Client: The target is a DUF5666 domain-containing protein from Pseudomonadota.

Target sequence: MQMPQLIRHCLAGLLLMAAGLSAAFAHHGWRWTDDGRFELTARVEKASLGNPHGVLTMDADGSKWVVEVGQPWRNEQAGLTDSMLAKGATLTVVGKRSANAKEQRMKAERIIIDGKNFDLYPERLPDGKK

Starting binder: PSFGDRFREFAKDWSREELEEFLRFVQRMQPILFREVKRLQREGSRRAKRMVRRLIRELMALDVMVDVLLELREAMQ

Computed backbone of the complex, before any changes:
Amino acid sequence: MQMPQLIRHCLAGLLLMAAGLSAAFAHHGWRWTDDGRFELTARVEKASLGNPHGVLTMDADGSKWVVEVGQPWRNEQAGLTDSMLAKGATLTVVGKRSANAKEQRMKAERIIIDGKNFDLYPERLPDGKK
Amino acid sequence: PSFGDRFREFAKDWSREELEEFLRFVQRMQPILFREVKRLQREGSRRAKRMVRRLIRELMALDVMVDVLLELREAMQ
């Protein structure tokens, strides 16, 4: 890491500490989504759980969707694994769709598989464990 | 202003390389903090539960930093 980058990391760390006392951390990475809660039941075509966040490609009756899931620590805390997302698996995704109606993309707050909830953003859900 | 707004202002003039380097740093820190969360959750003491809540808030703040860094990078040409 170059010296200017180290200084920026230290300064960003100080900003994080100062903001932690006043924090409302939800919602900033959600600015591209519509305000309404959206639900999609679809079949997995492809899944990748990794940085910067997990991504699913899904098929809903011939319509292709991209579903963003959590960052790695969130998926792990929820108990969502790659094996649960094998091609052909049917999921219900609860979250927020793109505000651009032409874009079939959404961000998942909860994944439901065989009636079991996997809460990726429990702080955003009315019945999520906080 | 929100933490995300403050961080965006702090990082707004960073180059693409600077954004990517800091993104890698944050993403390296997240699993380290989460391992500590899991360790403390297994301990289960009252003190450990308070530390877990603090660490989760830090992890959520790192999430916001990642989101902002990605937004800033995407806005570049």

Consultant: All structures and binding effects discussed here are predictions, not measurements.

Client: The first step swaps binder Phe7 to Tyr and Leu59 to Lys. Phe7 grazes target Leu15, and Leu59 rests against target Trp73. What happens?

Consultant: Predicted binding is sharply reduced, with no reliable pose. A charge beside Trp73 may be costly, but the two effects can't be separated.

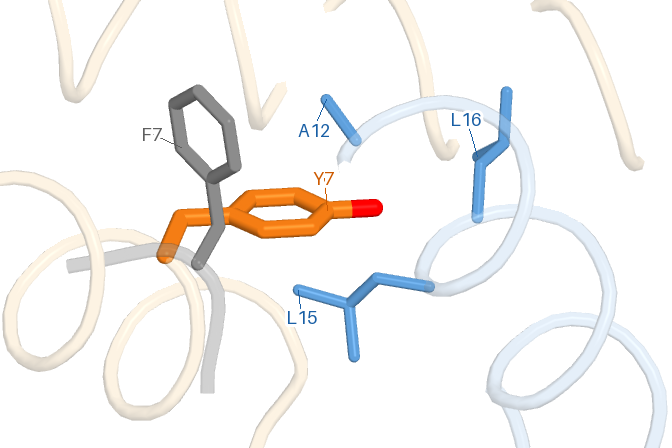
Binder Phe7 to Tyr, overlaid on the earlier pose, with the old side chain gray, the new orange, and target Ala12, Leu15 and Leu16 blue. Here and below, any dashes link polar atoms that lie close in one sampled model; only those that persist from model to model count as bonds in the text.

Client: What about Asp63 to Glu and Asp67 to Glu in the starting binder? Asp63 touches target Gln71, hydrogen-bonds to Trp73 and salt-bridges to Arg74. Asp67 hydrogen-bonds to the target's Gly29 backbone.

Consultant: The modelled interface improves, making this the best design so far. The pose shifts: Glu63 keeps the salt bridge and adds a backbone hydrogen bond with Gln71, while Glu67 meets target His28. Binder Gln27 and Gln30 gain hydrogen bonds to target Asn51. The longer acids may allow a better fit.

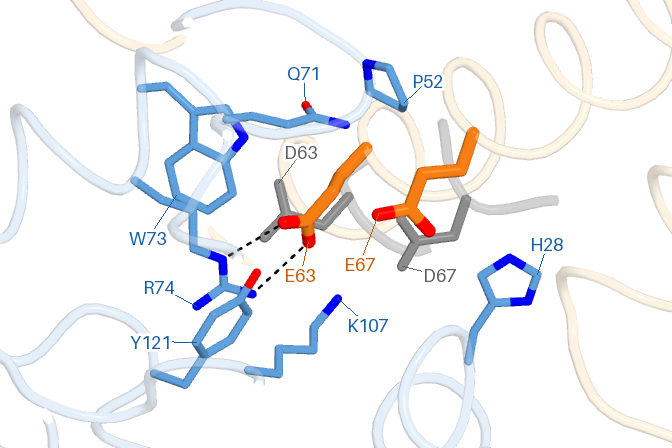
Binder Asp63 to Glu and Asp67 to Glu, with target residues including His28, Gln71, Trp73 and Arg74.

Client: From there, binder Phe34 to Gln? The ring lies against target Trp73, Glu76 and Gln77.

Consultant: That brings a large predicted loss, and no dependable pose emerges. A polar amide probably can't replace the ring's broad nonpolar contact.

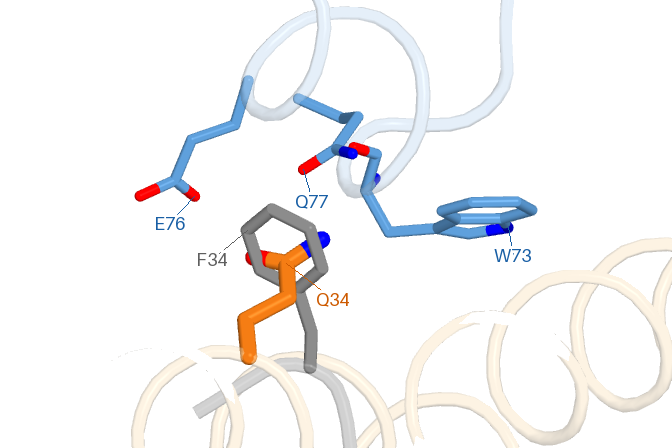
Binder Phe34 to Gln, overlaid on the earlier pose beside target Trp73, Glu76 and Gln77.

Client: And binder Val66 to Gln? The valine touches target Asn51.

Consultant: The predicted effect is negative. Gln66 meets target Pro52 and hydrogen-bonds to target Gln71, but binder Glu63 loses its own bond there and its Trp73 contact. The amide may compete with a better arrangement.

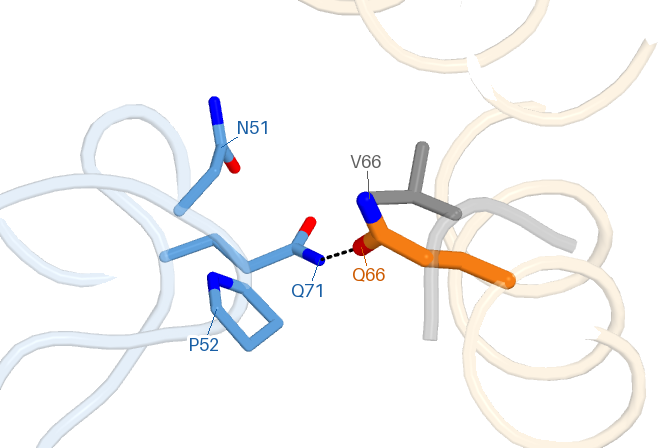
Binder Val66 to Gln, with target Asn51, Pro52 and Gln71.

Client: How do binder Glu21 to Asp and Leu59 to Phe fare? Glu21 has no lasting contact, while Leu59 sits on target Trp73.

Consultant: The modelled interface deteriorates greatly. Asp21 reaches target Gln5 and Phe59 still touches Trp73, but binder Glu63 loses its Trp73 contact and Gln71 bond. Crowding by the ring is plausible, though Asp21 may contribute.

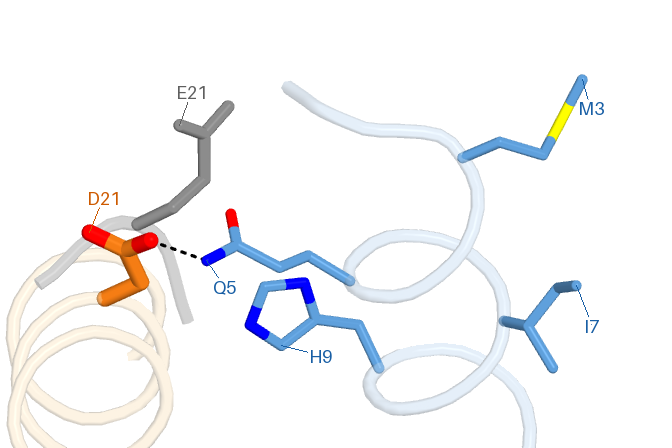
Binder Glu21 to Asp, with target Met3, Gln5, Ile7 and His9.

Client: Take binder Glu21 to Leu with Val64 to Lys. Only Val64 has a regular partner, target His28.

Consultant: The pair is predicted to destabilize the complex. The pose moves, and neither new residue holds a contact. Losing the valine's nonpolar fit against His28 may be responsible.

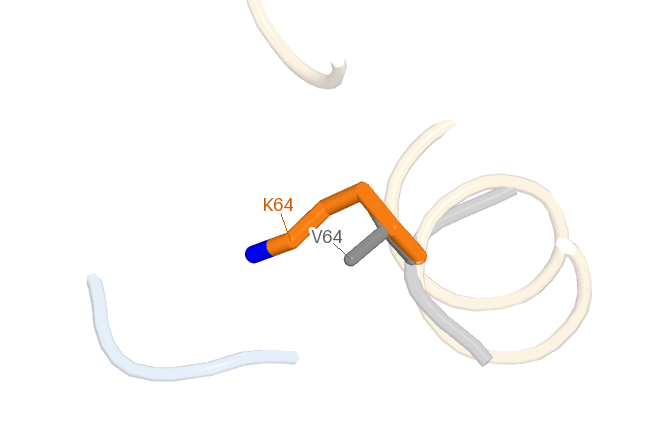
Binder Val64 to Lys, with the old binder overlaid on the new pose and no target residue nearby.

Client: What of binder Met60 to Arg and Glu67 to Asp? Met60 touches target Phe25 and Trp73, and Glu67 touches target His28.

Consultant: Predicted binding is essentially unchanged, so neither swap is kept. In a shifted pose, Asp67 meets target Gly29, and Arg60 salt-bridges to target Glu123 but sits near target Arg74. Attraction and repulsion may cancel.

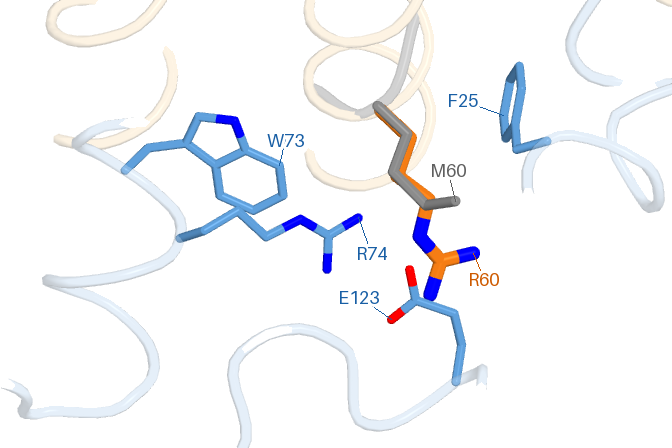
Binder Met60 to Arg, with target Phe25, Trp73, Arg74 and Glu123.

Client: Next, binder Glu21 to Phe and Gln30 to His? Glu21 lacks a consistent partner, while Gln30 hydrogen-bonds to target Asn51 and Gln71.

Consultant: The predicted effect is strongly negative, leaving the binder's placement uncertain. Histidine may not reproduce the amide's bonding geometry, although Phe21 could also matter.

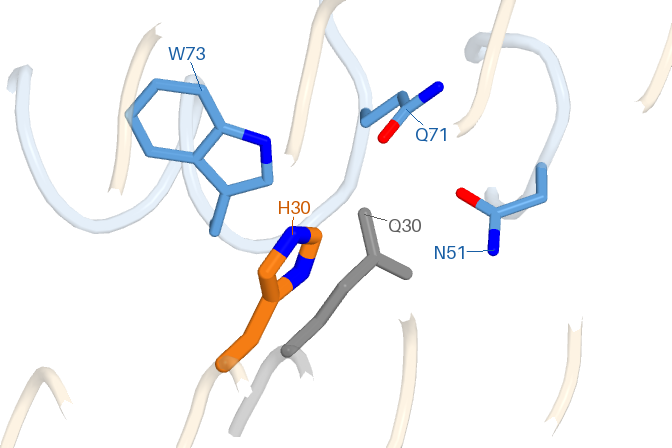
Binder Gln30 to His, overlaid on the earlier pose beside target Asn51, Gln71 and Trp73.

Client: And binder Arg6 to Met with Glu63 to Ser? Arg6 holds no contact, whereas Glu63 engages target Gln71, Trp73 and Arg74.

Consultant: There is a large predicted loss. Met6 finds no partner. Ser63 hydrogen-bonds to Gln71 and Trp73, but the Arg74 salt bridge disappears, suggesting that hydrogen bonds can't replace the charge.

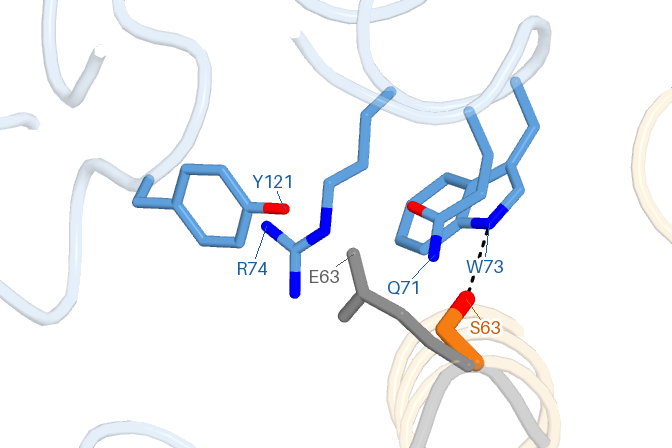
Binder Glu63 to Ser, with target Gln71, Trp73, Arg74 and Tyr121.

Client: What does binder Arg8 to Glu do? Arg8 has no persistent contact in the best design so far.

Consultant: The predicted effect is about neutral, and Arg8 stays. Glu8 touches target His28 and salt-bridges to target Arg31, but binder Gln27, Gln30 and Glu63 lose hydrogen bonds, which may offset that.

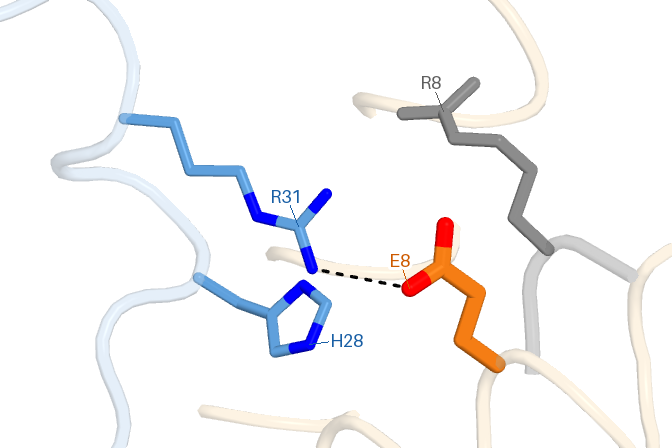
Binder Arg8 to Glu, with target His28 and Arg31.

Client: How about binder Phe25 to Trp and Leu59 to Gln? Phe25 has no firm contact here, and Leu59 leans on target Trp73.

Consultant: They are predicted to destabilize the complex severely, and no trustworthy pose results. Leucine's size and nonpolar shape may suit Trp73, but the bulkier Trp25 clouds that reading.

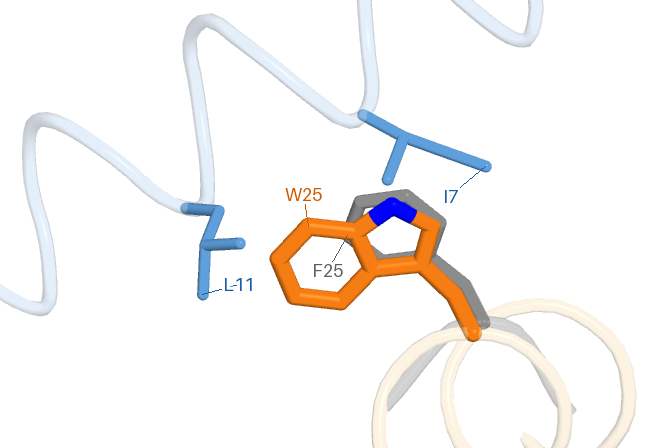
Binder Phe25 to Trp, overlaid on the earlier pose beside target Ile7 and Leu11.

Client: And binder Ala75 to Glu? The alanine has no regular target partner.

Consultant: Predicted binding is improved, and this becomes the best design so far. Glu75 has no partner either, though binder Lys38 now rests against target Glu76. The contacts don't clearly explain the gain, which may be indirect.

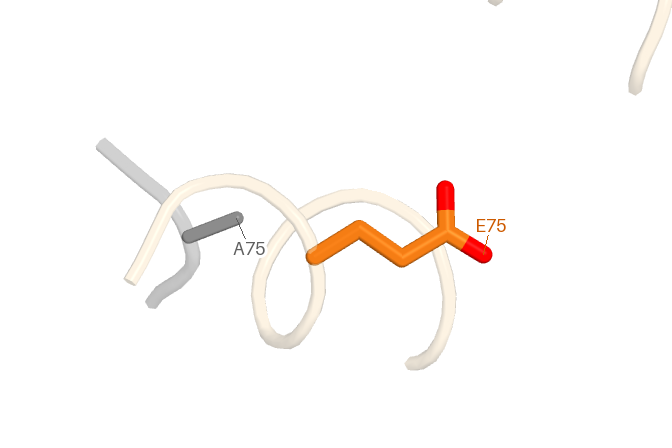
Binder Ala75 to Glu, with no target residue close enough to show.

Client: From that design, binder Phe25 to Ile and Phe34 to Tyr? Phe25 now touches target Ile7, and Phe34 covers target Trp73, Glu76 and Gln77.

Consultant: The modelled interface deteriorates sharply. Tyr34 keeps the same neighbours, but Ile25 loses its contact and binder Glu67 leaves target His28. Either the added hydroxyl or the missing ring at 25 could be responsible.

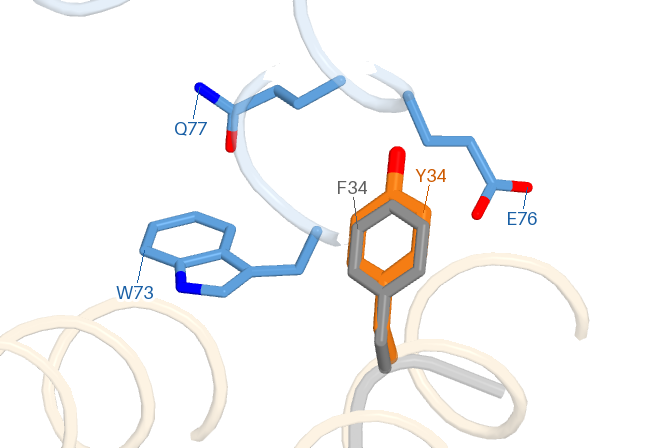
Binder Phe34 to Tyr, with target Trp73, Glu76 and Gln77.

Client: Consider binder Ser2 to His and Glu18 to Leu. Ser2 brushes target His27 and His28, and Glu18 just reaches target Met1.

Consultant: Predicted binding is greatly reduced. The pose shifts, neither new residue holds a contact, and binder Arg8 approaches the similarly charged target Arg31. That may hurt, but it hardly explains so large a loss.

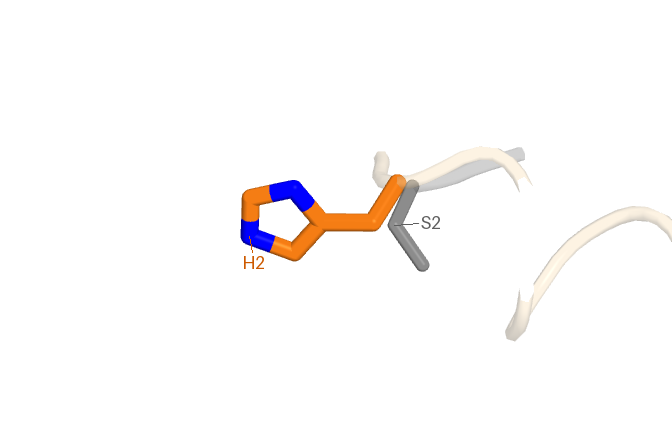
Binder Ser2 to His, with the old binder overlaid on the new pose and no target residue nearby.

Client: What about binder Trp14 to Phe and Phe34 to Met? Trp14 has no lasting contact, while Phe34 lies on target Trp73, Glu76 and Gln77.

Consultant: The predicted loss is large, with no credible pose. Flexible methionine may be a poor substitute for a flat ring, although Trp14 could matter to the binder's fold.

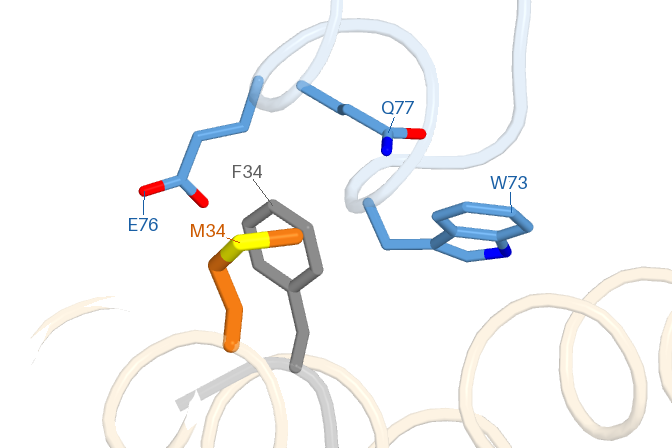
Binder Phe34 to Met, overlaid on the earlier pose beside target Trp73, Glu76 and Gln77.

Client: And binder Pro31 to Ala with Met51 to Arg? Neither consistently touches the target.

Consultant: That gives a predicted gain, and both swaps are kept. Neither new residue engages the target, so contacts don't explain it. Removing proline may steady the second helix, but Arg51's share is unknown.

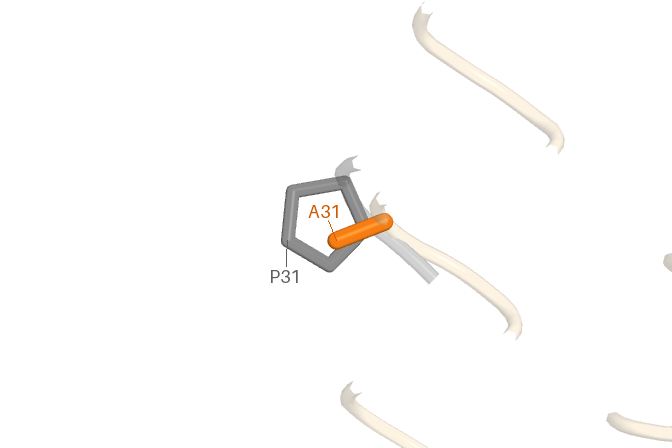
Binder Pro31 to Ala, with no target residue close enough to show.

Client: Which design is best overall?

Consultant: The one combining Asp63 to Glu, Asp67 to Glu, Ala75 to Glu, Pro31 to Ala and Met51 to Arg. Its interface is confidently modelled, and predicted binding is greatly improved over the start.

Its sequence: PSFGDRFREFAKDWSREELEEFLRFVQRMQAILFREVKRLQREGSRRAKRRVRRLIRELMALEVMVEVLLELREEMQ

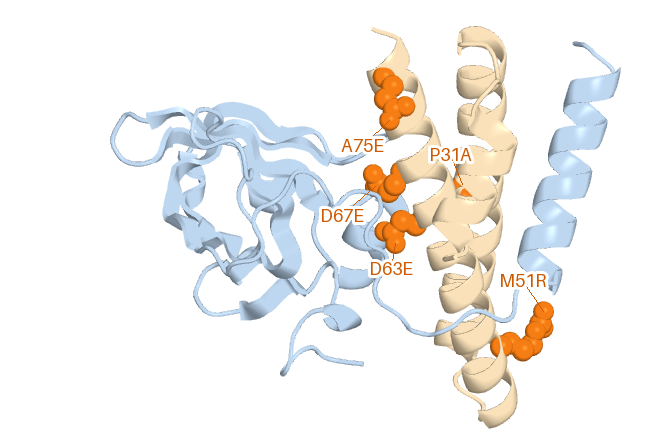
The whole final complex, with the target pale blue, the binder pale orange and side chains that differ from the start as orange spheres.

Client: So what does this target want from a binder?

Consultant: The predictions favor nonpolar packing around target Trp73, supplied by binder Phe34, Ile56, Leu59 and Met60. Around that patch, they favor an acid at binder position 63 for target Arg74, an amide at 30 for target Gln71, and compact valines at 64 and 66. In the final model, binder Asp5, Lys38 and Glu67 also pair with target Arg31, Glu76 and Lys107, respectively. Away from the interface, Glu75 and the combination of Ala31 and Arg51 are favored.

The clearest things to avoid are glutamine at 34 or 66, since each brings a predicted loss alone. Other replacements for Phe34, changes to Leu59 or Gln30, lysine at 64 and removing the charge at 63 also look unfavorable, though that evidence comes from paired swaps.